Student: The target is a DUF3568 family protein from a Gemmatimonadales bacterium: MRSNFPLVTAILLAGCGRAMTTTLTGTSPAPTPDAFACVRSQLKALDFRQSSLDTDENRVTARQYDETVRRPDVNFRRLVDRLEIEVAPGADGAVTTLTVNASTFAESTTQRGPTEVQERTSERARTAAEAIVEKCSGGQ

The binder is a nanobody, numbered sequentially, starting as: EVQLVESGGGLVQAGESLRLSCAASGSISSIRGIGWYRQPPGKQREGVAAISRDGSTNYAESVKGRFAISKANAKNTVYLQMNSLRPEDTAVYYCKVWAKYVDYWGQGTQVTVSS

A model of the two together, with the target as the first chain:
């Protein structure tokens, strides 16, 4: 028998470097509303600000800014870490599935307003996604 | 090292009952939930039933009303009572433990339901 690694299944879209988007999954024996409440609590604890919420589908998107990064492009403003999280019954309803998509964007100012260009997922965003899956999988 | 041992599988006729048990051997520092998955022939492993640390239960729609998960008096043992079995319940049944840092899987026990 092979032991599975994990509370967490990571789906990486990259070769030798950090993925453009990092996707982590986990399962929980807890009812879906309890697992979703855990996710929202963890987002607050990690200082991610909610930018959208769908309570019917148990989906939340949250952002955290990094204004400490500097670049030669004078229009560059900051990095934006985004977590998009869905908490749903598994396909058959017996367990709860957590899916966390982490991505990072470079925000710049343009004549038409701010724009975002996706970059490889930052270590900060990856670490936050891992923490959420670890805390909210396994019925904590 | 921790191992999960399933027992209670076998060959039964449709409409009959079986009770599976899952016992943990070794030391598990913190159990957050215990559940059952199954893998039917030619299909992916799917969740069947789970019981959380606080006693809350979840069931797959296909087994609601027929299967019941419960904790034994022993802290590290759970049962899956399977009533009104159907041929489509034929699968290898796996126990899973959600622990604090890692999940554990059992080796599986075969359940075969003939019509």
């Amino acid at each position: 028998m092979r032991s599975n690694f994990p509370l967490v299944t990571a789906i990486l879209l990259a070769g030798c470097g950090r993925a453009m988007t990092t996707t982590l999954t986990g399962t929980s024996p807890a009812p879906t509303p309890d697992a979703f409440a855990c996710v929202r609590s963890q987002l607050k604890a990690l200082d991610f600000r909610q930018s959208s919420l769908d309570t019917d589908e148990n989906r939340v998107t949250a952002r955290q800014y990094d204004e400490t990064v500097r670049r030669p492009d004078v229009n560059f403003r900051r990095l934006v870490d985004r977590l998009e999280i869905e908490v749903a019954p598994g396909a058959d309803g017996a367990v709860t599935t957590l899916t966390v998509n982490a991505s990072t964007f470079a925000e710049s100012t343009t004549q038409r307003g701010p724009t975002e260009v996706q970059e490889r997922t930052s270590e900060r965003a990856r670490t936050a996604a891992e923490a959420i899956v670890e805390k909210c999988s396994g019925g904590q | 090292e921790v191992q999960l041992v399933e027992s209670g599988g076998g060959l039964v006729q449709a409409g009959e009952s079986l009770r599976l048990s899952c016992a943990a051997s070794g030391s598990i520092s913190s159990i957050r939930g215990i559940g059952w998955y199954r893998q039917p022939p030619g299909k992916q492993r799917e969740g069947v039933a789970a019981i959380s640390r606080d006693g809350s239960t979840n069931y797959a729609e296909s087994v609601k009303g027929r299967f019941a998960i419960s904790k034994a008096n022993a802290k590290n043992t759970v049962y899956l009572q399977m009533n009104s079995l159907r041929p489509e319940d034929t699968a290898v049944y796996y126990c899973k433990v959600w622990a604090k840092y890692v999940d554990y899987w059992g080796q599986g026990t075969q359940v075969t339901v003939s019509s």

How does it sit?

Tutor: Every structure and binding verdict here is computed rather than measured. The binder's CDR2 lies along target P29 to P31 and A94, while its framework reaches target D92 and V95. In CDR3, K96 and W98 hydrogen-bond to target T27. In CDR1, R32 rests against the target's tail, G138 to Q140.

Student: Binder R32 touches that tail, and Y101 has no steady contact. With R32K+Y101F, is the binder predicted to become less sticky?

Tutor: No, stickier, so this becomes the parent sequence. K32 hydrogen-bonds to the backbone of target E134, K135, S137 and G139, and F101 meets target E134, though framework contacts with target D92 and V95 go. Lysine plausibly suits the exposed carbonyls where the target's helix ends, but the replacements share the credit.

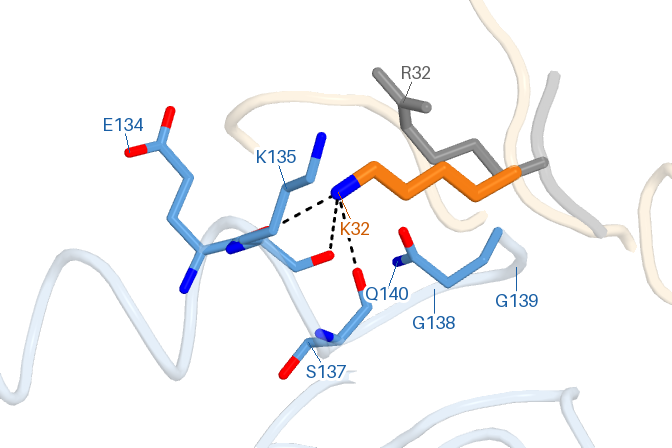
R32K near target E134, K135 and S137 to Q140, with the old side chain gray, the new orange and target residues blue. Dashes in these pictures mark polar contacts in a single prediction; the text goes by what most predictions agree on, which may be fewer bonds.

Student: Besides K32's bonds, binder S52 and N58 bond to the backbone of target P29 and A30. What verdict would you give K32T+S52V+N58V?

Tutor: Very unfavourable; predicted binding drops sharply, and no reliable placement emerges. Valines cannot form side-chain hydrogen bonds and threonine lacks lysine's reach, so both patches may suffer.

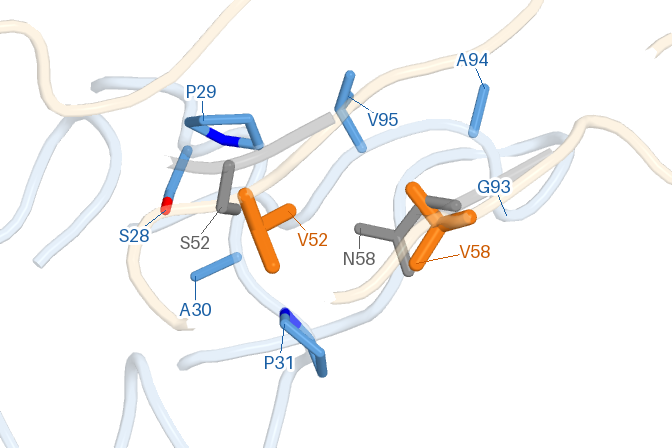
N58V and S52V, overlaid on the earlier pose, near target S28 to P31 and G93 to V95.

Student: Binder W98 bonds to target T27 and touches S28, P29, V95 and G138. Is the interaction likely to be reinforced by W98F?

Tutor: No, likely undermined, and the pose becomes uncertain. Phenylalanine lacks tryptophan's hydrogen-bond donor, which may matter in this parent sequence.

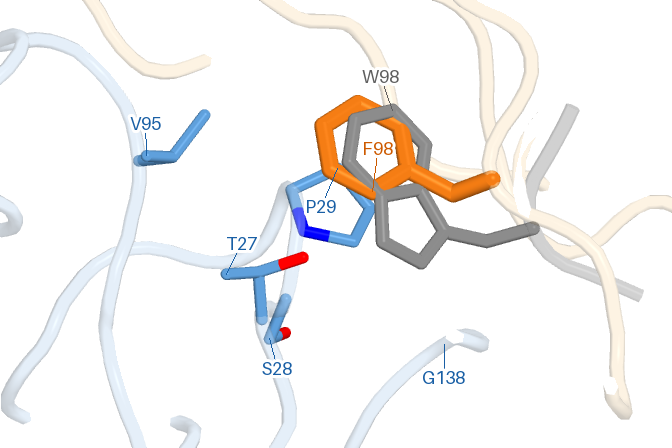
W98F near target T27 to P29, V95 and G138.

Student: Binder S56 leans on target P31. Would S56G be a gain or a loss?

Tutor: A predicted gain, and it is kept. G56 only grazes target P29 and P31, but binder D103 reaches target G138, and binder D54 no longer sits near the similarly charged target D34. Glycine may let the loop relax away from that repulsion.

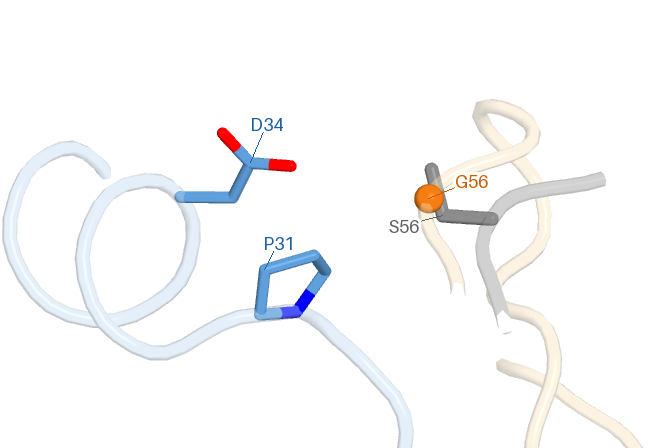
S56G near target P31 and D34.

Student: With G56 present, binder W98 still bonds to target T27 and touches the same neighbours. Predict the effect of W98F on complex formation now.

Tutor: It is predicted to be favoured, so F98 stays. The ring nestles against target T27, P29 and G138, binder K100 meets target E134, and binder F101 forms a backbone bond with target Q140. The bond to T27 is evidently dispensable here. The contacts don't explain the reversal, but a replacement's value can depend on its background.

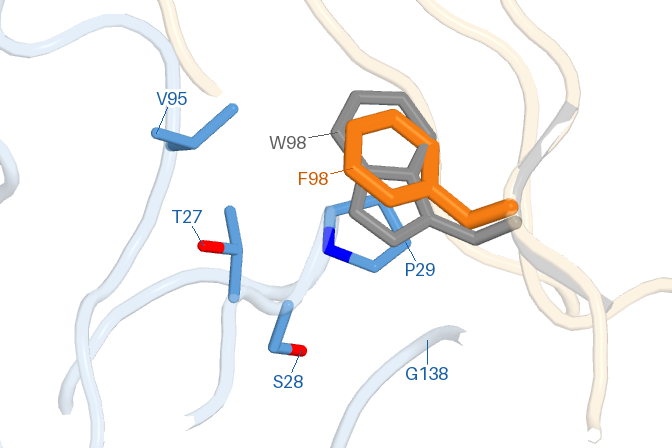
W98F beside target T27 to P29, V95 and G138.

Student: Binder K32 now bonds to the backbone of target E134 and S137. Is K32Y worth pursuing?

Tutor: No, it is predicted to bind far worse. Y32 bonds to target E134 but merely leans on S137 and G138, and binder F101 loses its bond to target Q140. A neutral ring probably serves those carbonyls less well than a flexible, charged amine.

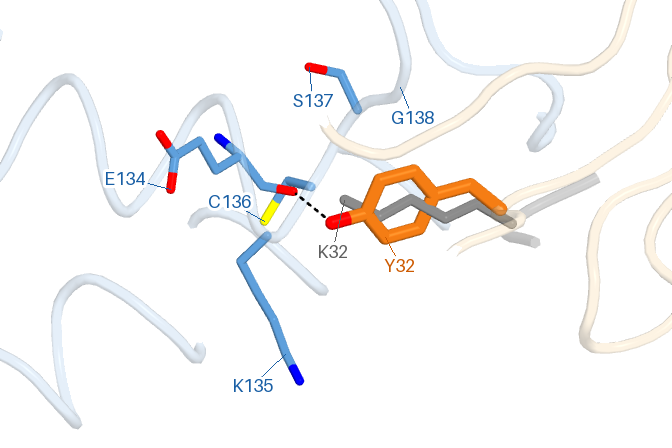
K32Y near target E134 to G138.

Student: Binder A50 touches target P29, and binder S52 touches target A30. Does A50Y+S52L make the binder less sticky?

Tutor: Yes, much less in the prediction, with no dependable pose. Larger side chains probably crowd this close-fitting patch, though either could be responsible.

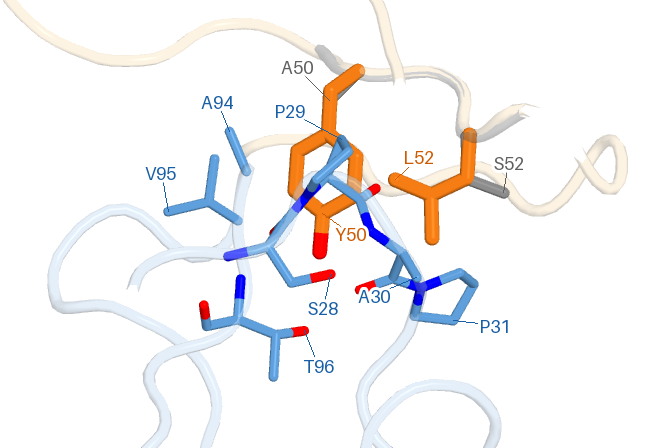
A50Y and S52L, overlaid on the earlier pose, near target S28 to P31 and A94 to T96.

Student: What is the verdict on S52T alone, at that same contact with target A30?

Tutor: Unfavourable; predicted binding goes down. T52 touches both target P29 and A30, yet the added contact brings no benefit. Even one extra methyl group may be awkward here.

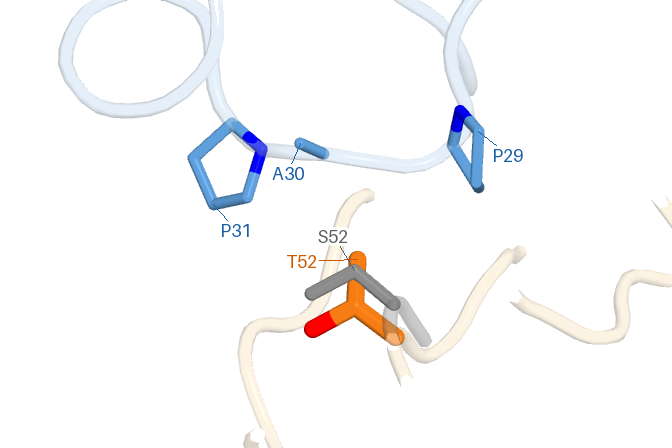
S52T near target P29 to P31.

Student: Binder K32 holds the helix end, N58 bonds to target P29 and A30, and F101 bonds to target Q140. Is K32V+N58Y+F101N likely to reinforce the interaction?

Tutor: No, it is likely to undermine it severely, and the candidate finds no convincing placement. Losing both the lysine's amine and the asparagine's amide could release both patches, but the individual effects are unresolved.

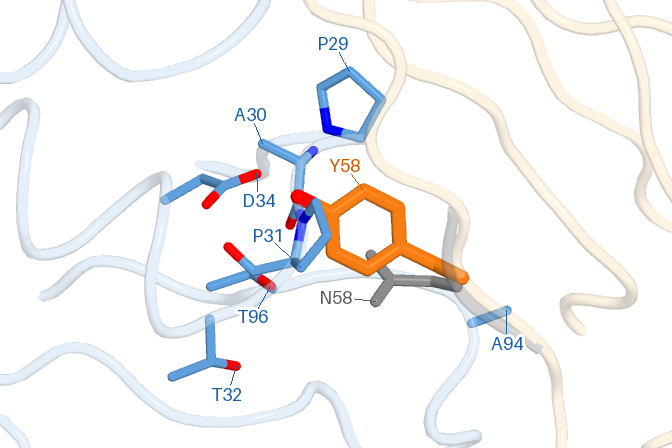
N58Y, overlaid on the earlier pose, near target P29 to T32, D34 and A94.

Student: Binder I34 has no steady contact, A50 touches target P29, and Y59 brushes target G93 and A94. Would I34M+A50S+Y59L be a gain or a loss?

Tutor: A predicted gain, giving a new parent sequence. S50 bonds to the backbone of target P29 and A94, and binder N58 adds contact with target V95. M34 and L59 touch the target only lightly. A small hydroxyl linking two target loops is a plausible explanation, though it isn't isolated.

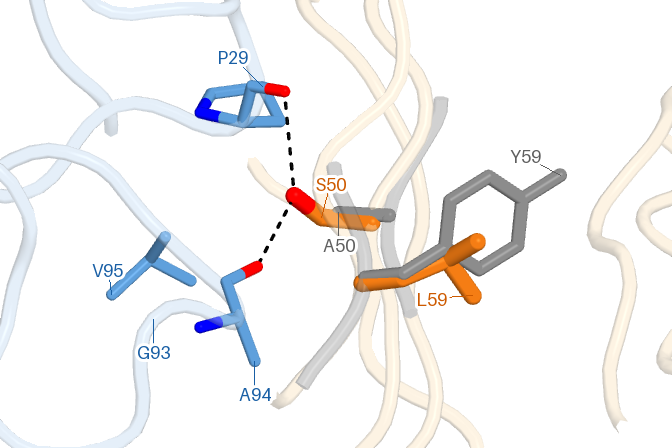
A50S and Y59L near target P29 and G93 to V95.

Student: Binder G56 skims target P29 and P31, while binder D103 bonds to the backbone of target G139. Predict the outcome of G56D+D103G.

Tutor: Complex formation is predicted to be strongly disfavoured, with no trustworthy pose. Glycine removes a side chain that holds the tail, and D56 may bring negative charge toward target D34. Either could hurt.

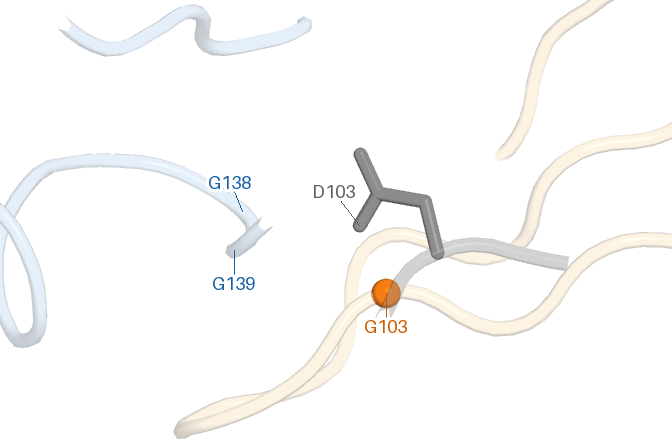
D103G near target G138 and G139.

Student: Binder S50 and N58 bond to the backbone around target P29, and F101 to target Q140. Is S50N+N58A+F101Y worth pursuing?

Tutor: No, predicted binding is far worse and the placement is unreliable. Alanine cannot make N58's bonds, and asparagine may be too large at 50. The tyrosine's part is unclear.

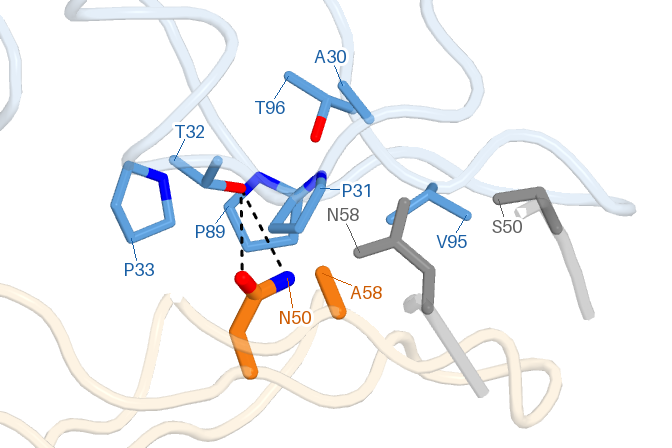
N58A and S50N near target A30 to P33, V95 and T96.

Student: Binder S52 now rests against target P29 and A30. Does S52D make the binder less sticky?

Tutor: Yes, according to the prediction. D52 keeps those contacts, and binder E61 gains a backbone bond to target D92, but the new acid lies near target D34. Repulsion probably adds to this position's apparent dislike of anything larger than serine.

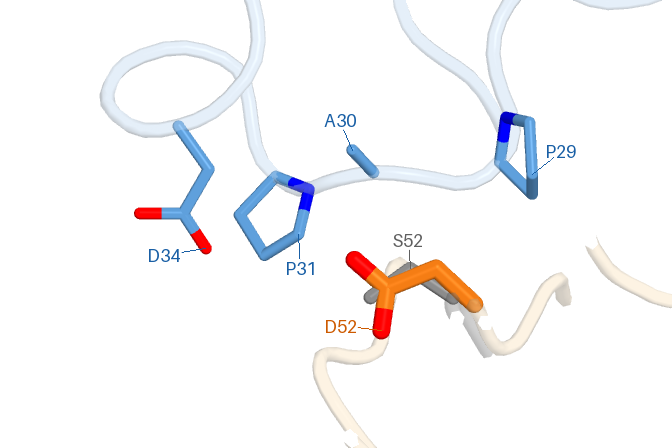
S52D near target P29 to P31 and D34.

Student: In this parent sequence, binder K32 bonds to target E134, K135 and S137. What verdict does K32Y get here?

Tutor: Unfavourable; predicted binding falls. Y32 only touches target G138, while binder F101 and D103 lose their hold on target Q140 and G139. The lysine may help position the tail for CDR3.

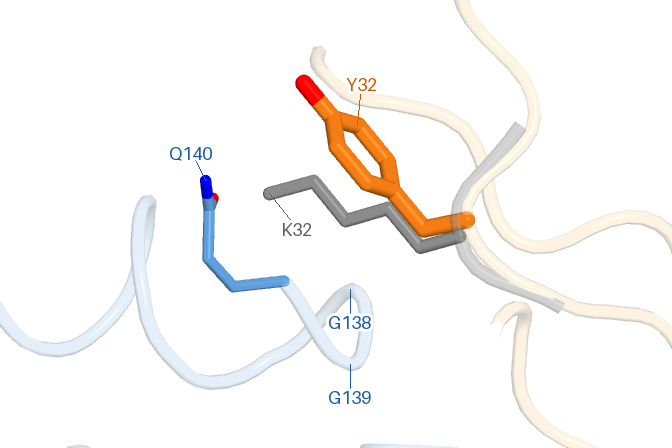
K32Y near target G138 to Q140, with the old binder overlaid on the new pose.

Student: Binder I51 has only a glancing contact with target P29. Is I51D likely to reinforce the interaction?

Tutor: No, it is likely to undermine it badly. D51 still only grazes target P29, and binder N58 loses target V95. That small change hardly explains the drop. This isoleucine usually faces a nanobody's core, so a charge could unsettle CDR2.

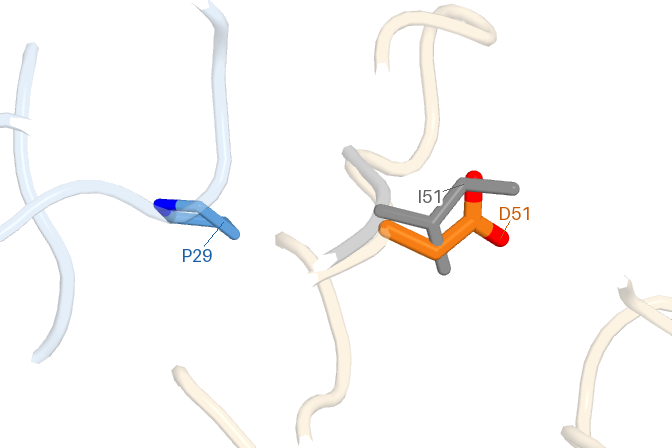
I51D near target P29.

Student: Binder K32 bonds to the helix end and F101 to target Q140. Would K32Y+F101Y be a gain or a loss?

Tutor: A predicted loss. Y32 bonds only to target E134 while touching K135, S137 and G138, and Y101 just brushes the tail without the backbone bond. Again, ring contact seems a poor substitute for lysine's hydrogen bonds.

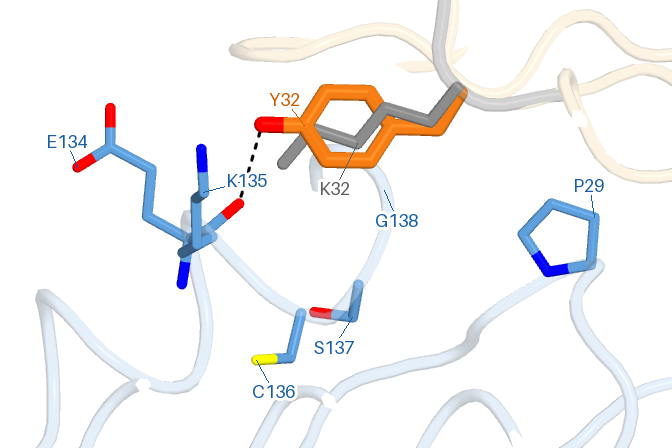
K32Y near target P29 and E134 to G138.

Student: Binder S50 bonds to target P29 and A94, and binder N58 to target P29 and A30. Predict the outcome of S50A+N58G.

Tutor: Complex formation is predicted to be strongly disfavoured. A50 still touches target P29 and G58 skims target A94, but both sets of hydrogen bonds vanish. Alanine served at 50 in earlier parent sequences, so losing N58 may matter more, though that is an inference.

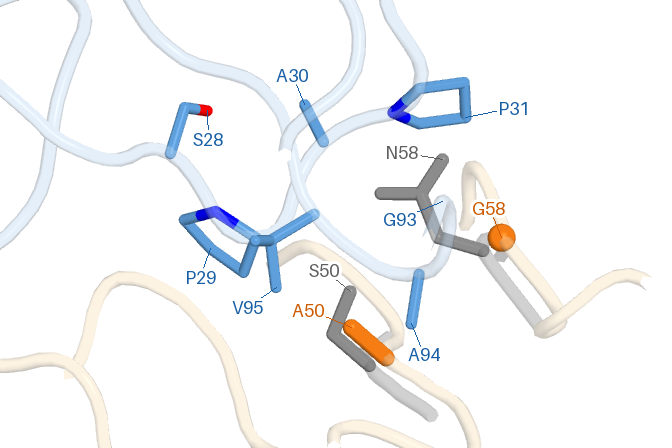
N58G and S50A near target S28 to P31 and G93 to V95.

Student: Which design comes out best overall?

Tutor: The one carrying R32K+I34M+A50S+S56G+Y59L+W98F+Y101F, predicted to bind far better than the start, with a confidently modelled interface: EVQLVESGGGLVQAGESLRLSCAASGSISSIKGMGWYRQPPGKQREGVASISRDGGTNLAESVKGRFAISKANAKNTVYLQMNSLRPEDTAVYYCKVFAKFVDYWGQGTQVTVSS

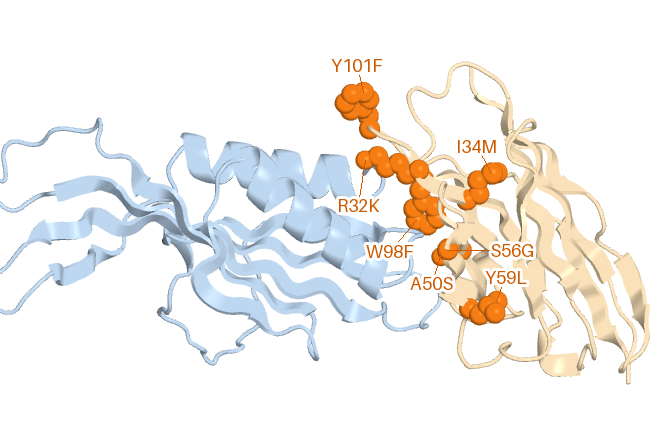
The whole final complex, target pale blue and binder pale orange, with side chains that differ from the start as orange spheres.

Student: So what does this target want from a binder?

Tutor: The predictions favour hydrogen bonds to its exposed backbone in two patches. At the target's helix end and tail, they favour lysine at binder position 32, supported by CDR3: K100 forms a salt bridge with target E134, A99 and D103 bond to target G139, and F101 to target Q140. Around target P29, A30 and A94, they favour compact polar side chains in the binder's S50, S52 and N58. Between the patches, binder F98 covers target P29, V95 and G138, a benefit seen only with G56 present.

They disfavour tyrosine at binder position 32, extra bulk at 52, aspartate at 51 and acids near target D34. Every candidate replacing N58 also fares much worse in the predictions, although that replacement never comes alone.